# Side-chain requirements at a nanobody interface with a Caulobacter ester cyclase

The starting design was a 116-residue nanobody directed at an ester cyclase from Caulobacter. All structures were modelled, and every effect on binding described here came from computation rather than experiment.

Target sequence: MSSDAAHEFIRRFTDFINSGDPKLAPELVSTDAIFHAPGTPAPLSGPDGYLELLAMLRSAFSDVRWVLEEAVAEGDKIAARFGMSGTNDGSFMGAPPTGKAFQVTSMAFYKLSGGKIVEERGLPDMLSILQQIGLVPQPS

Starting nanobody: QVQLVESGGGLVQPGGRLRLSCAASGFSESFLLMQWYRQSPGTERELVAAIYLFSGRTDYGDSVKGRFTISRDNAKTTVYLEMNSLKPEDTATYYCSAFDYGNRYWGRGTQVTVSS

The two are predicted to dock like this:
């Protein structure tokens, strides 16, 4: 995949994850796709699994948003860095909402096949999210 | 206009059981997630249970795990909360919530009171 094609794909994918439009999921995510994210008890799969992951995040952070900051591509892989933000207005990890906002970095590797994602390994700055929304003490 | 209507609340003794229902209507798209929250006076709303309507996956708050069960009907328009082994600390207004592709909807709530 060319660098221009990879950047176009990841821009379109970023628009999808910010909208959660169910019609876009099968266009961008393979039926065989697997998603590896910290804090989930088992990998989710396919377009519907991805939509449920987004619903889980939006239930805790109704205004959650990703801003693509950087992407690099080689072969069938894209590495992307996002600014990620939200406000804790729903339960997260079993804790009641705190009403506090966060702004962190999130990174992910994507593997593509046939113009669709077949694998994602994401790593948001989870400790910083938890500290900023008040579920974990900030270091002094 | 989306409406969520809770029912099944009431007064019950400690150790008792109740079944709450939340019926959804007036929506044009399927919900992805339905939840039960509860709130006592002077406290914040607390997640009790959640069900993901495509996969059927469920989550529970720590204080109710093993005692409460969330389920759904086949049409995915009604969710239930089976509440067993009720305790005085379960006394609260219970709210149904539903989530679609960017909107969260709330019901008016139903009161559950656990008292001897």
């Amino acid at each position: 995949m060319s660098s221009d094609a990879a950047h176009e794909f990841i821009r379109r994918f970023t628009d999808f994850i910010n909208s959660g439009d169910p019609k876009l999921a099968p266009e961008l995510v393979s039926t065989d796709a697997i998603f590896h994210a910290p804090g989930t008890p088992a990998p989710l799969s396919g377009p519907d699994g991805y939509l449920e992951l987004l619903a889980m995040l939006r239930s805790a952070f109704s205004d959650v948003r990703w801003v693509l900051e950087e992407a690099v591509a080689e072969g069938d892989k894209i590495a992307a860095r996002f600014g990620m933000s939200g406000t804790n207005d729903g339960s997260f990890m079993g804790a009641p909402p705190t009403g506090k906002a966060f702004q962190v970095t999130s990174m992910a590797f994507y593997k593509l096949s046939g113009g669709k994602i077949v694998e994602e390994r994401g790593l948001p700055d989870m400790l910083s999210i938890l500290q900023q929304i008040g579920l974990v003490p900030q270091p002094s | 206009q989306v409406q969520l209507v809770e029912s099944g609340g009431g007064l019950v003794q400690p150790g008792g059981r109740l079944r709450l229902s939340c019926a959804a209507s007036g929506f044009s798209e399927s919900f992805l997630l339905m939840q039960w929250y509860r709130q006592s006076p002077g406290t914040e709303r607390e997640l009790v249970a959640a069900i993901y309507l495509f996969s059927g996956r469920t989550d529970y708050g720590d204080s109710v795990k093993g005692r409460f069960t969330i389920s759904r009907d086949n049409a995915k328009t009604t969710v239930y909360l089976e509440m067993n082994s009720l305790k005085p600390e379960d006394t609260a207004t219970y709210y149904c919530s539903a989530f679609d592709y960017g909107n969260r909807y709330w019901g008016r709530g139903t009161q559950v009171t656990v008292s001897s």

Residues are numbered sequentially along each chain, without an antibody numbering scheme. The nanobody sat mainly on a helical stretch of the target running from Asp48 to Ser59. In CDR2, Tyr52 lay against target Glu52 and Met56, and Phe54 against target Asp48 and Glu52. That glutamate also formed hydrogen bonds with the backbone of Phe54 and with both backbone and side chain of Ser55.

Leu32 of CDR1 rested on target Ala55. In CDR3, Phe99 covered target Ala55 and Arg58, Tyr101 reached target Gly20 and Pro22, and Arg104 hydrogen-bonded to the backbone of target Ser59. Framework residues Tyr37 and Leu47 met target Ser91. Each mutant was built on and compared with the working design, the best sequence up to that point.

## CDR2 and the target helix

Y52N was predicted to be severely damaging and was discarded. The tyrosine ring had covered target Glu52 and Met56, whereas the mutant could not be placed reliably on the target. A short, polar asparagine is probably a poor partner for methionine and the aliphatic stem of glutamate.

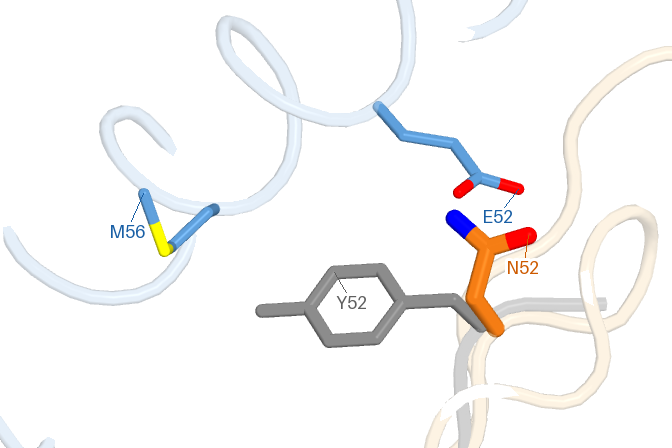
Y52N is overlaid on the earlier pose near target Glu52 and Met56, with the old side chain gray, the new one orange and target residues blue. These views use one predicted model apiece and draw its polar contacts as dashes; the text goes by what most predictions agree on, which may be fewer bonds.

F54S/S55F/F99S/Y101W ranked far worse, again without a dependable binding mode, and was dropped. It removed the rings lying on target Asp48 and Arg58, lost the serine hydroxyl bonded to target Glu52, and enlarged the ring beside target Pro22. Any of these changes could have contributed.

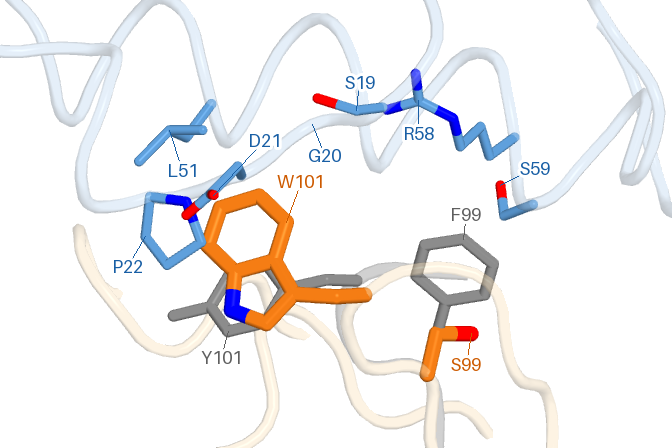
Y101W and F99S are overlaid on the earlier pose, with target Ser19 to Pro22, Arg58 and Ser59.

Y52F left the ranking essentially unchanged, so tyrosine stayed. Phenylalanine made the same contacts with target Glu52 and Met56. Together with the asparagine result, this suggested that the position depended on nonpolar surface and had little use for the hydroxyl.

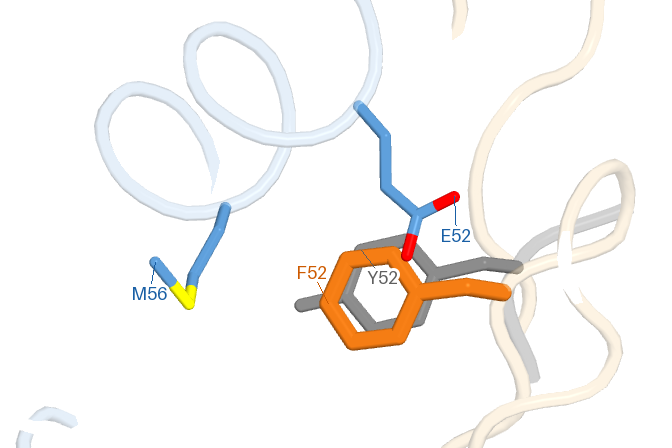
Y52F is shown beside target Glu52 and Met56.

## CDR1 and its neighbors on the helix

Binding was predicted to diminish with L32V/L33M/F54N/R104Q, which was not retained. The mutations altered both leucines near target Ala55, made the side chain over target Asp48 polar, and replaced the arginine bonded to target Ser59. The resulting pose was too uncertain to show which mattered.

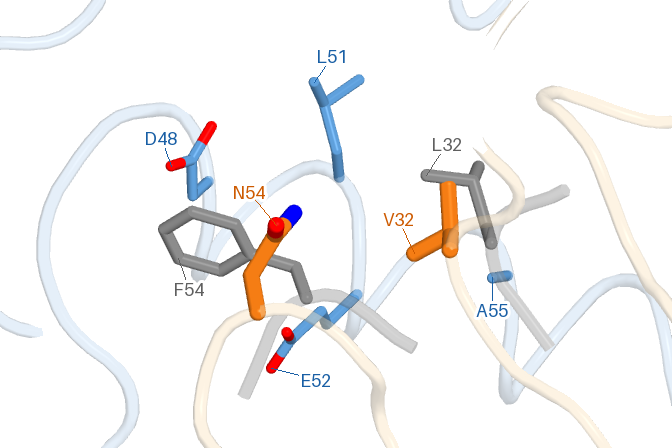
L32V and F54N are shown with target Asp48, Leu51, Glu52 and Ala55.

L32A/D100Y was predicted to stabilize the complex greatly and became the working design. Where leucine had rested on target Ala55, alanine lay against target Leu51 and Glu52. Phe54 also reached target Leu51, Glu29 met target Pro22, and Tyr101 met target Asp21, while Phe99 left target Ala55. A smaller residue 32 may have let the loops settle closer. Neither Asp100 nor Tyr100 held a consistent contact, but the two mutations were not separated, so the gain belonged to the pair.

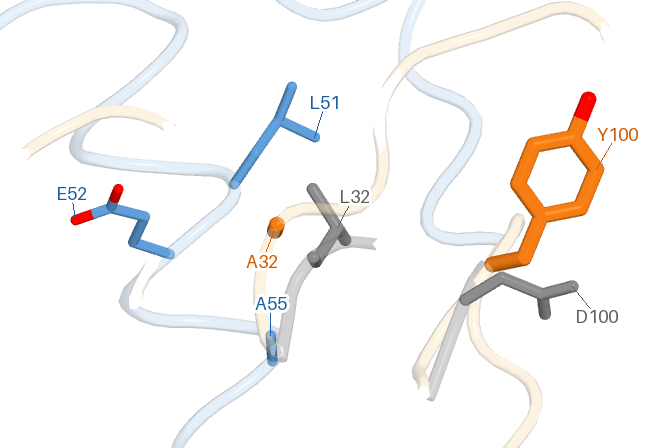
L32A and D100Y are shown with target Leu51, Glu52 and Ala55.

A32V/S55N ranked much worse and was abandoned. No trustworthy pose emerged. Valine added branching where alanine had met target Leu51 and Glu52, and asparagine may not have reproduced the short hydrogen-bonding reach of serine toward that glutamate.

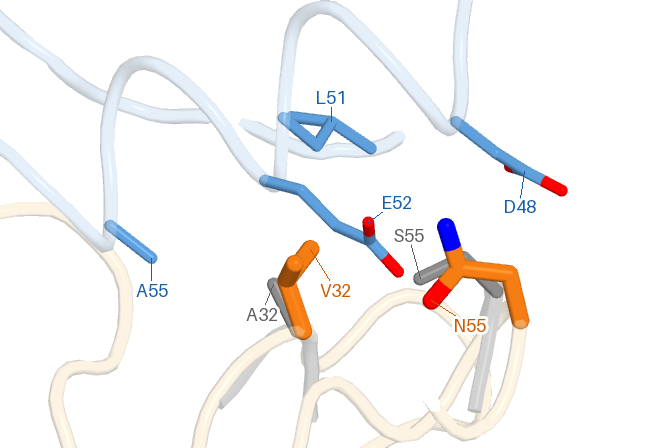
A32V and S55N are overlaid on the earlier pose, with target Asp48, Leu51, Glu52 and Ala55.

A32I alone was predicted to be damaging, and alanine was kept. Isoleucine retained the contacts with target Leu51 and Glu52 and added target Ala55, but Glu29 lost its contact with target Pro22. The extra bulk plausibly held CDR1 away from the surface, so touching more residues locally brought no benefit.

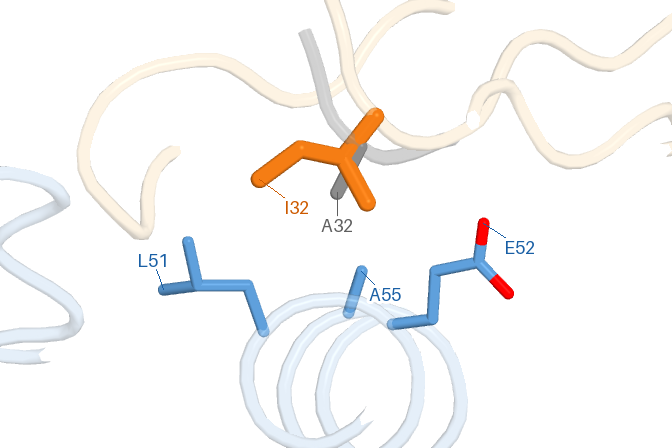
A32I is shown against target Leu51, Glu52 and Ala55.

For A32H/F54N, the prediction was strong destabilization with no well-defined pose, and the working design stood. Histidine brought a polar ring to the spot alanine had occupied, while asparagine removed the ring spanning target Asp48, Leu51 and Glu52. Crowding and lost nonpolar cover were both possible causes.

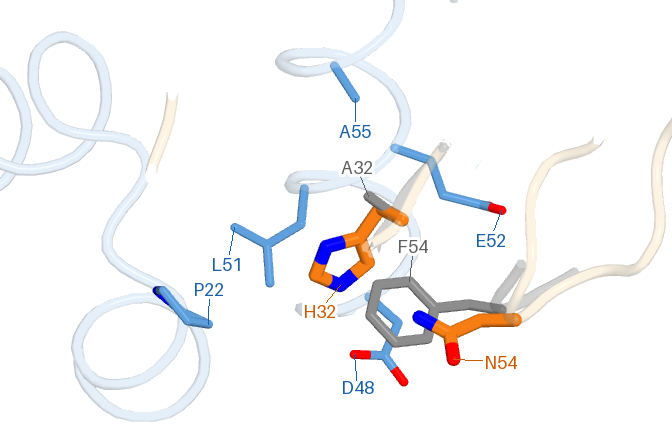
A32H and F54N are shown with target Pro22, Asp48, Leu51, Glu52 and Ala55.

## CDR3 and the target surface around Ser19 and Arg58

E29L/L33Y/Y101F/R104Q fell far down the ranking and was set aside. Beforehand, Glu29 had touched target Pro22, Leu33 had rested on target Ala55, and Tyr101 and Arg104 had hydrogen-bonded to target Lys23 and Ser59, respectively. The mutant had no credible placement, leaving lost polar contacts and added bulk at position 33 as unresolved explanations.

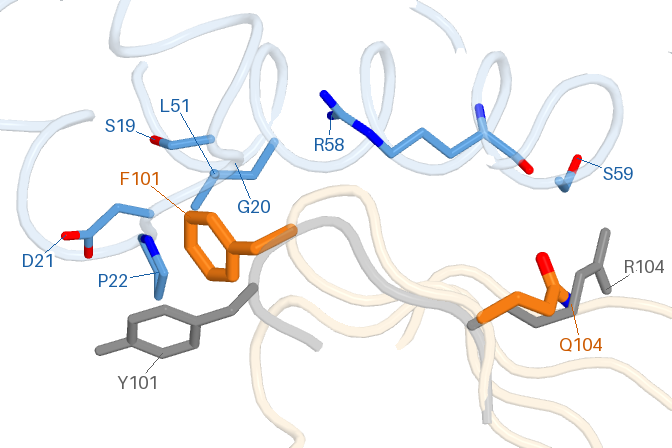
Y101F and R104Q are overlaid on the earlier pose, with target Ser19 to Pro22, Arg58 and Ser59.

G102A was predicted to boost binding and was carried forward. Glycine had only grazed the target. Alanine nestled against target Ser19 and Arg58 and formed a backbone-to-backbone hydrogen bond with that serine. Its methyl group probably filled a small gap and restricted the loop to a shape suited to the bond.

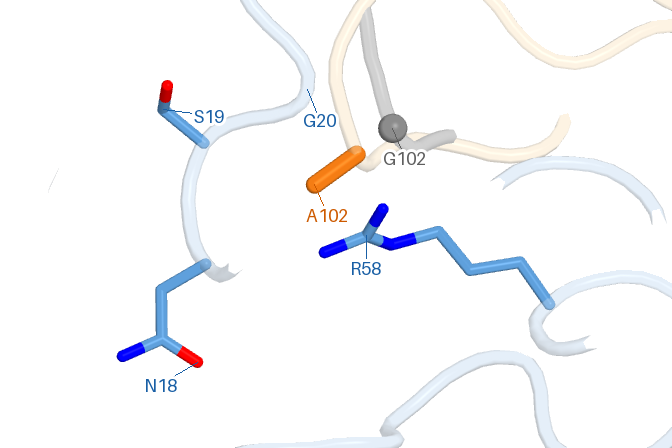
G102A is shown with target Asn18, Ser19, Gly20 and Arg58.

Y101G was predicted to be tolerated, without a gain, and was not adopted. Tyrosine had covered target Gly20, Asp21 and Pro22 and hydrogen-bonded to target Asp21 and Lys23, whereas glycine scarcely met the surface. Tyr100, however, moved onto target Pro22, apparently compensating for the missing ring.

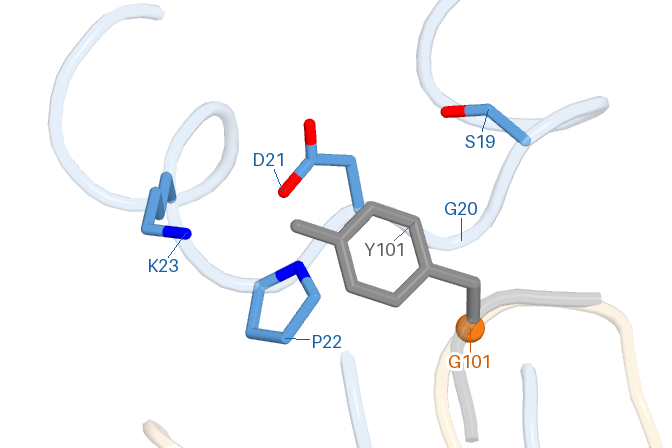
Y101G is shown with target residues Ser19 to Lys23.

L53S/F99V/Y101S/A102P ranked far worse and was rejected. Residue 53 remained peripheral. Val99 touched target Ala55 and Ser59 but lacked the contacts of phenylalanine with target Arg58 and Ser62. Ser101 hydrogen-bonded to target Arg58 but gave up target Asp21, Pro22 and Lys23. Pro102, which has no amide hydrogen, lost the backbone bond to target Ser19. Although Tyr37 regained target Ser91, Glu29 and Ala32 lost their contacts, suggesting a disturbance extending beyond CDR3.

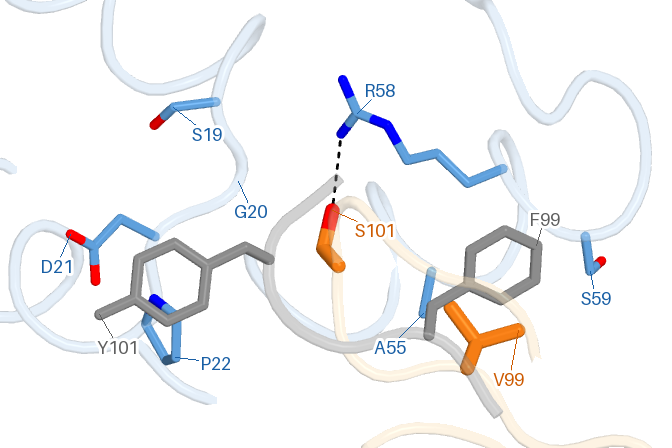
Y101S and F99V are shown with target Ser19 to Pro22, Ala55, Arg58 and Ser59.

## The three loops across the site

E29S/F31P/Y52F/Y101G was predicted to be advantageous and became the working design. Ser29 merely brushed target Pro22, and residue 31 had no regular contact before or after. Phe52 preserved the packing on target Glu52 and Met56. As Gly101 relinquished the tyrosine's contacts, Tyr100 again took over target Pro22, and Ala102 lost contact with target Arg58. These contacts did not explain the gain. Because Y52F and Y101G had each been neutral alone, it may have arisen from the CDR1 mutations, perhaps through stiffening by proline, or from the combination.

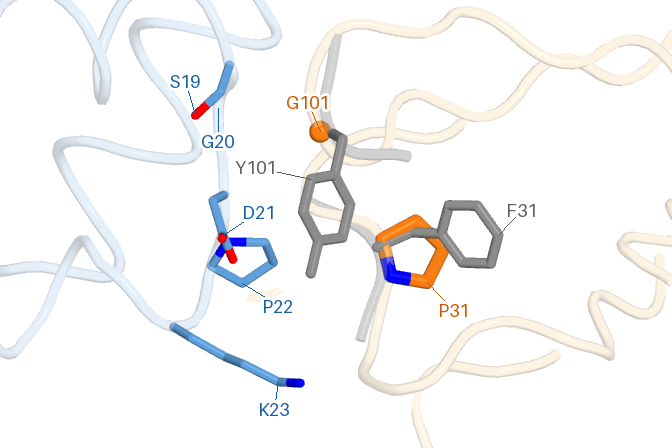
Y101G and F31P are shown with target residues Ser19 to Lys23.

F99R/G101N was predicted to destabilize the complex and went no further. Phenylalanine had spanned target Ala55, Arg58 and Ser59, whereas arginine engaged only target Arg58, including a hydrogen bond to its backbone. Asn101 made glancing contacts, Ala102 regained target Arg58, and Leu47 left target Ser91. Exchanging a broad ring for a positive charge beside another arginine was a plausible cost, though not an isolated one.

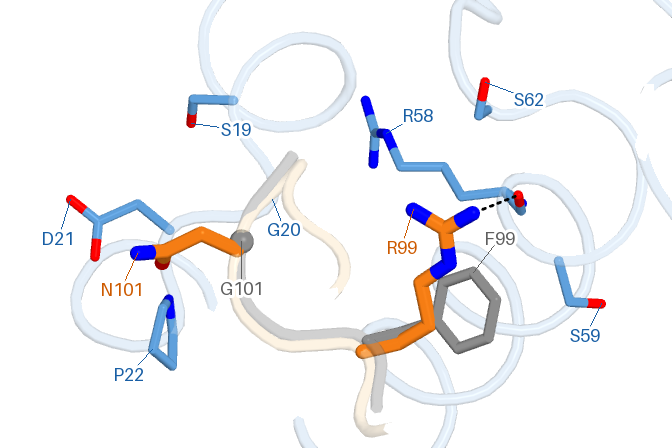
F99R and G101N are shown with target Ser19 to Pro22, Arg58, Ser59 and Ser62.

F52M/L53I ranked about level with the working design, which was retained. Methionine covered target Glu52 and Met56 as phenylalanine had, suggesting that aromaticity was dispensable, and residue 53 stayed at the margin. New hydrogen bonds from nanobody Arg57 to the backbone of target Ala42 and Pro43 brought no net improvement.

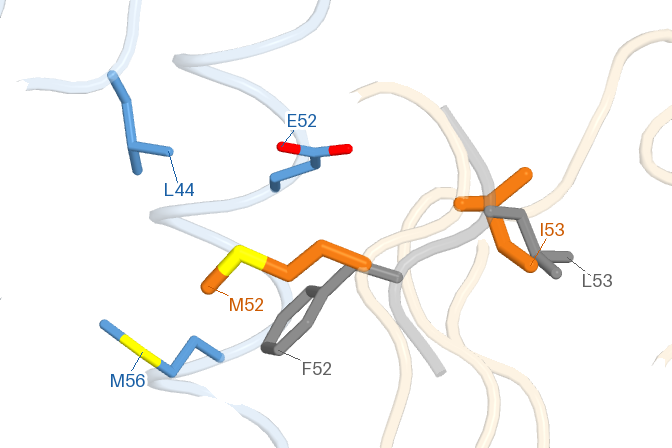
F52M and L53I are shown with target Leu44, Glu52 and Met56.

F54L/G101S was predicted to diminish binding and was not kept. Leucine preserved the contacts with target Asp48, Leu51 and Glu52, including the backbone hydrogen bond, and serine, like glycine, only skimmed the target. The contacts offered no clear cause, although leucine presents less surface and serine permits fewer backbone conformations.

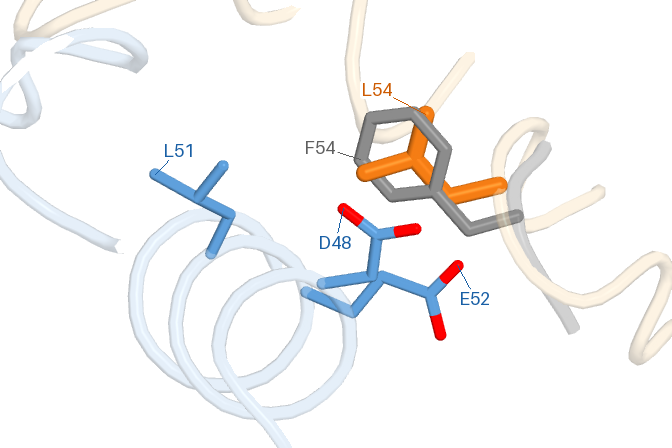
F54L is shown against target Asp48, Leu51 and Glu52.

## What the target favors in a binder

The best design combined E29S/F31P/L32A/Y52F/D100Y/Y101G/G102A. It ranked far better than the starting nanobody, and its interface was modelled with confidence.

Final nanobody: QVQLVESGGGLVQPGGRLRLSCAASGFSSSPALMQWYRQSPGTERELVAAIFLFSGRTDYGDSVKGRFTISRDNAKTTVYLEMNSLKPEDTATYYCSAFYGANRYWGRGTQVTVSS

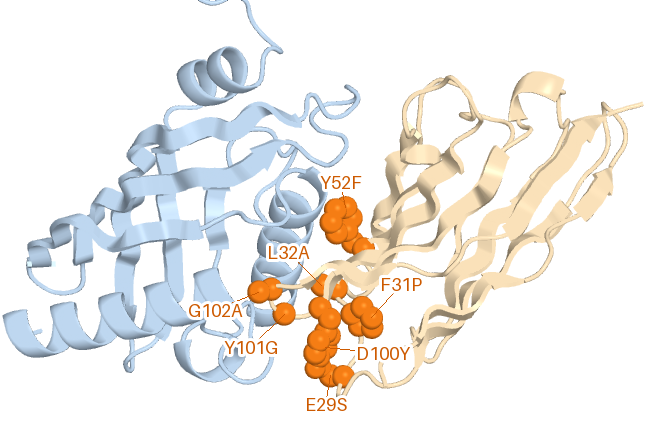
The final complex is shown with the target pale blue, the nanobody pale orange and side chains that differ from the start as orange spheres.

Along the target helix, the predictions favored a large, mostly nonpolar residue at nanobody position 52, where tyrosine, phenylalanine and methionine all served, and a small alanine at 32. Phe54 and Ser55 held target Glu52, Leu33 rested on target Ala55, and Phe99 spanned target Ala55, Arg58 and Ser59. Every mutant replacing one of these four ranked worse, although always with accompanying mutations.

Beside the helix, the predictions favored Ala102 bonded to the backbone of target Ser19, and a tyrosine on target Pro22 supplied from either position 100 or 101. Framework Leu47 provided an outlying contact with target Ser91. The clearest changes to avoid were a short polar residue at 52 and added bulk at 32, with more tentative evidence against proline at 102 and loss of the rings at 54 and 99.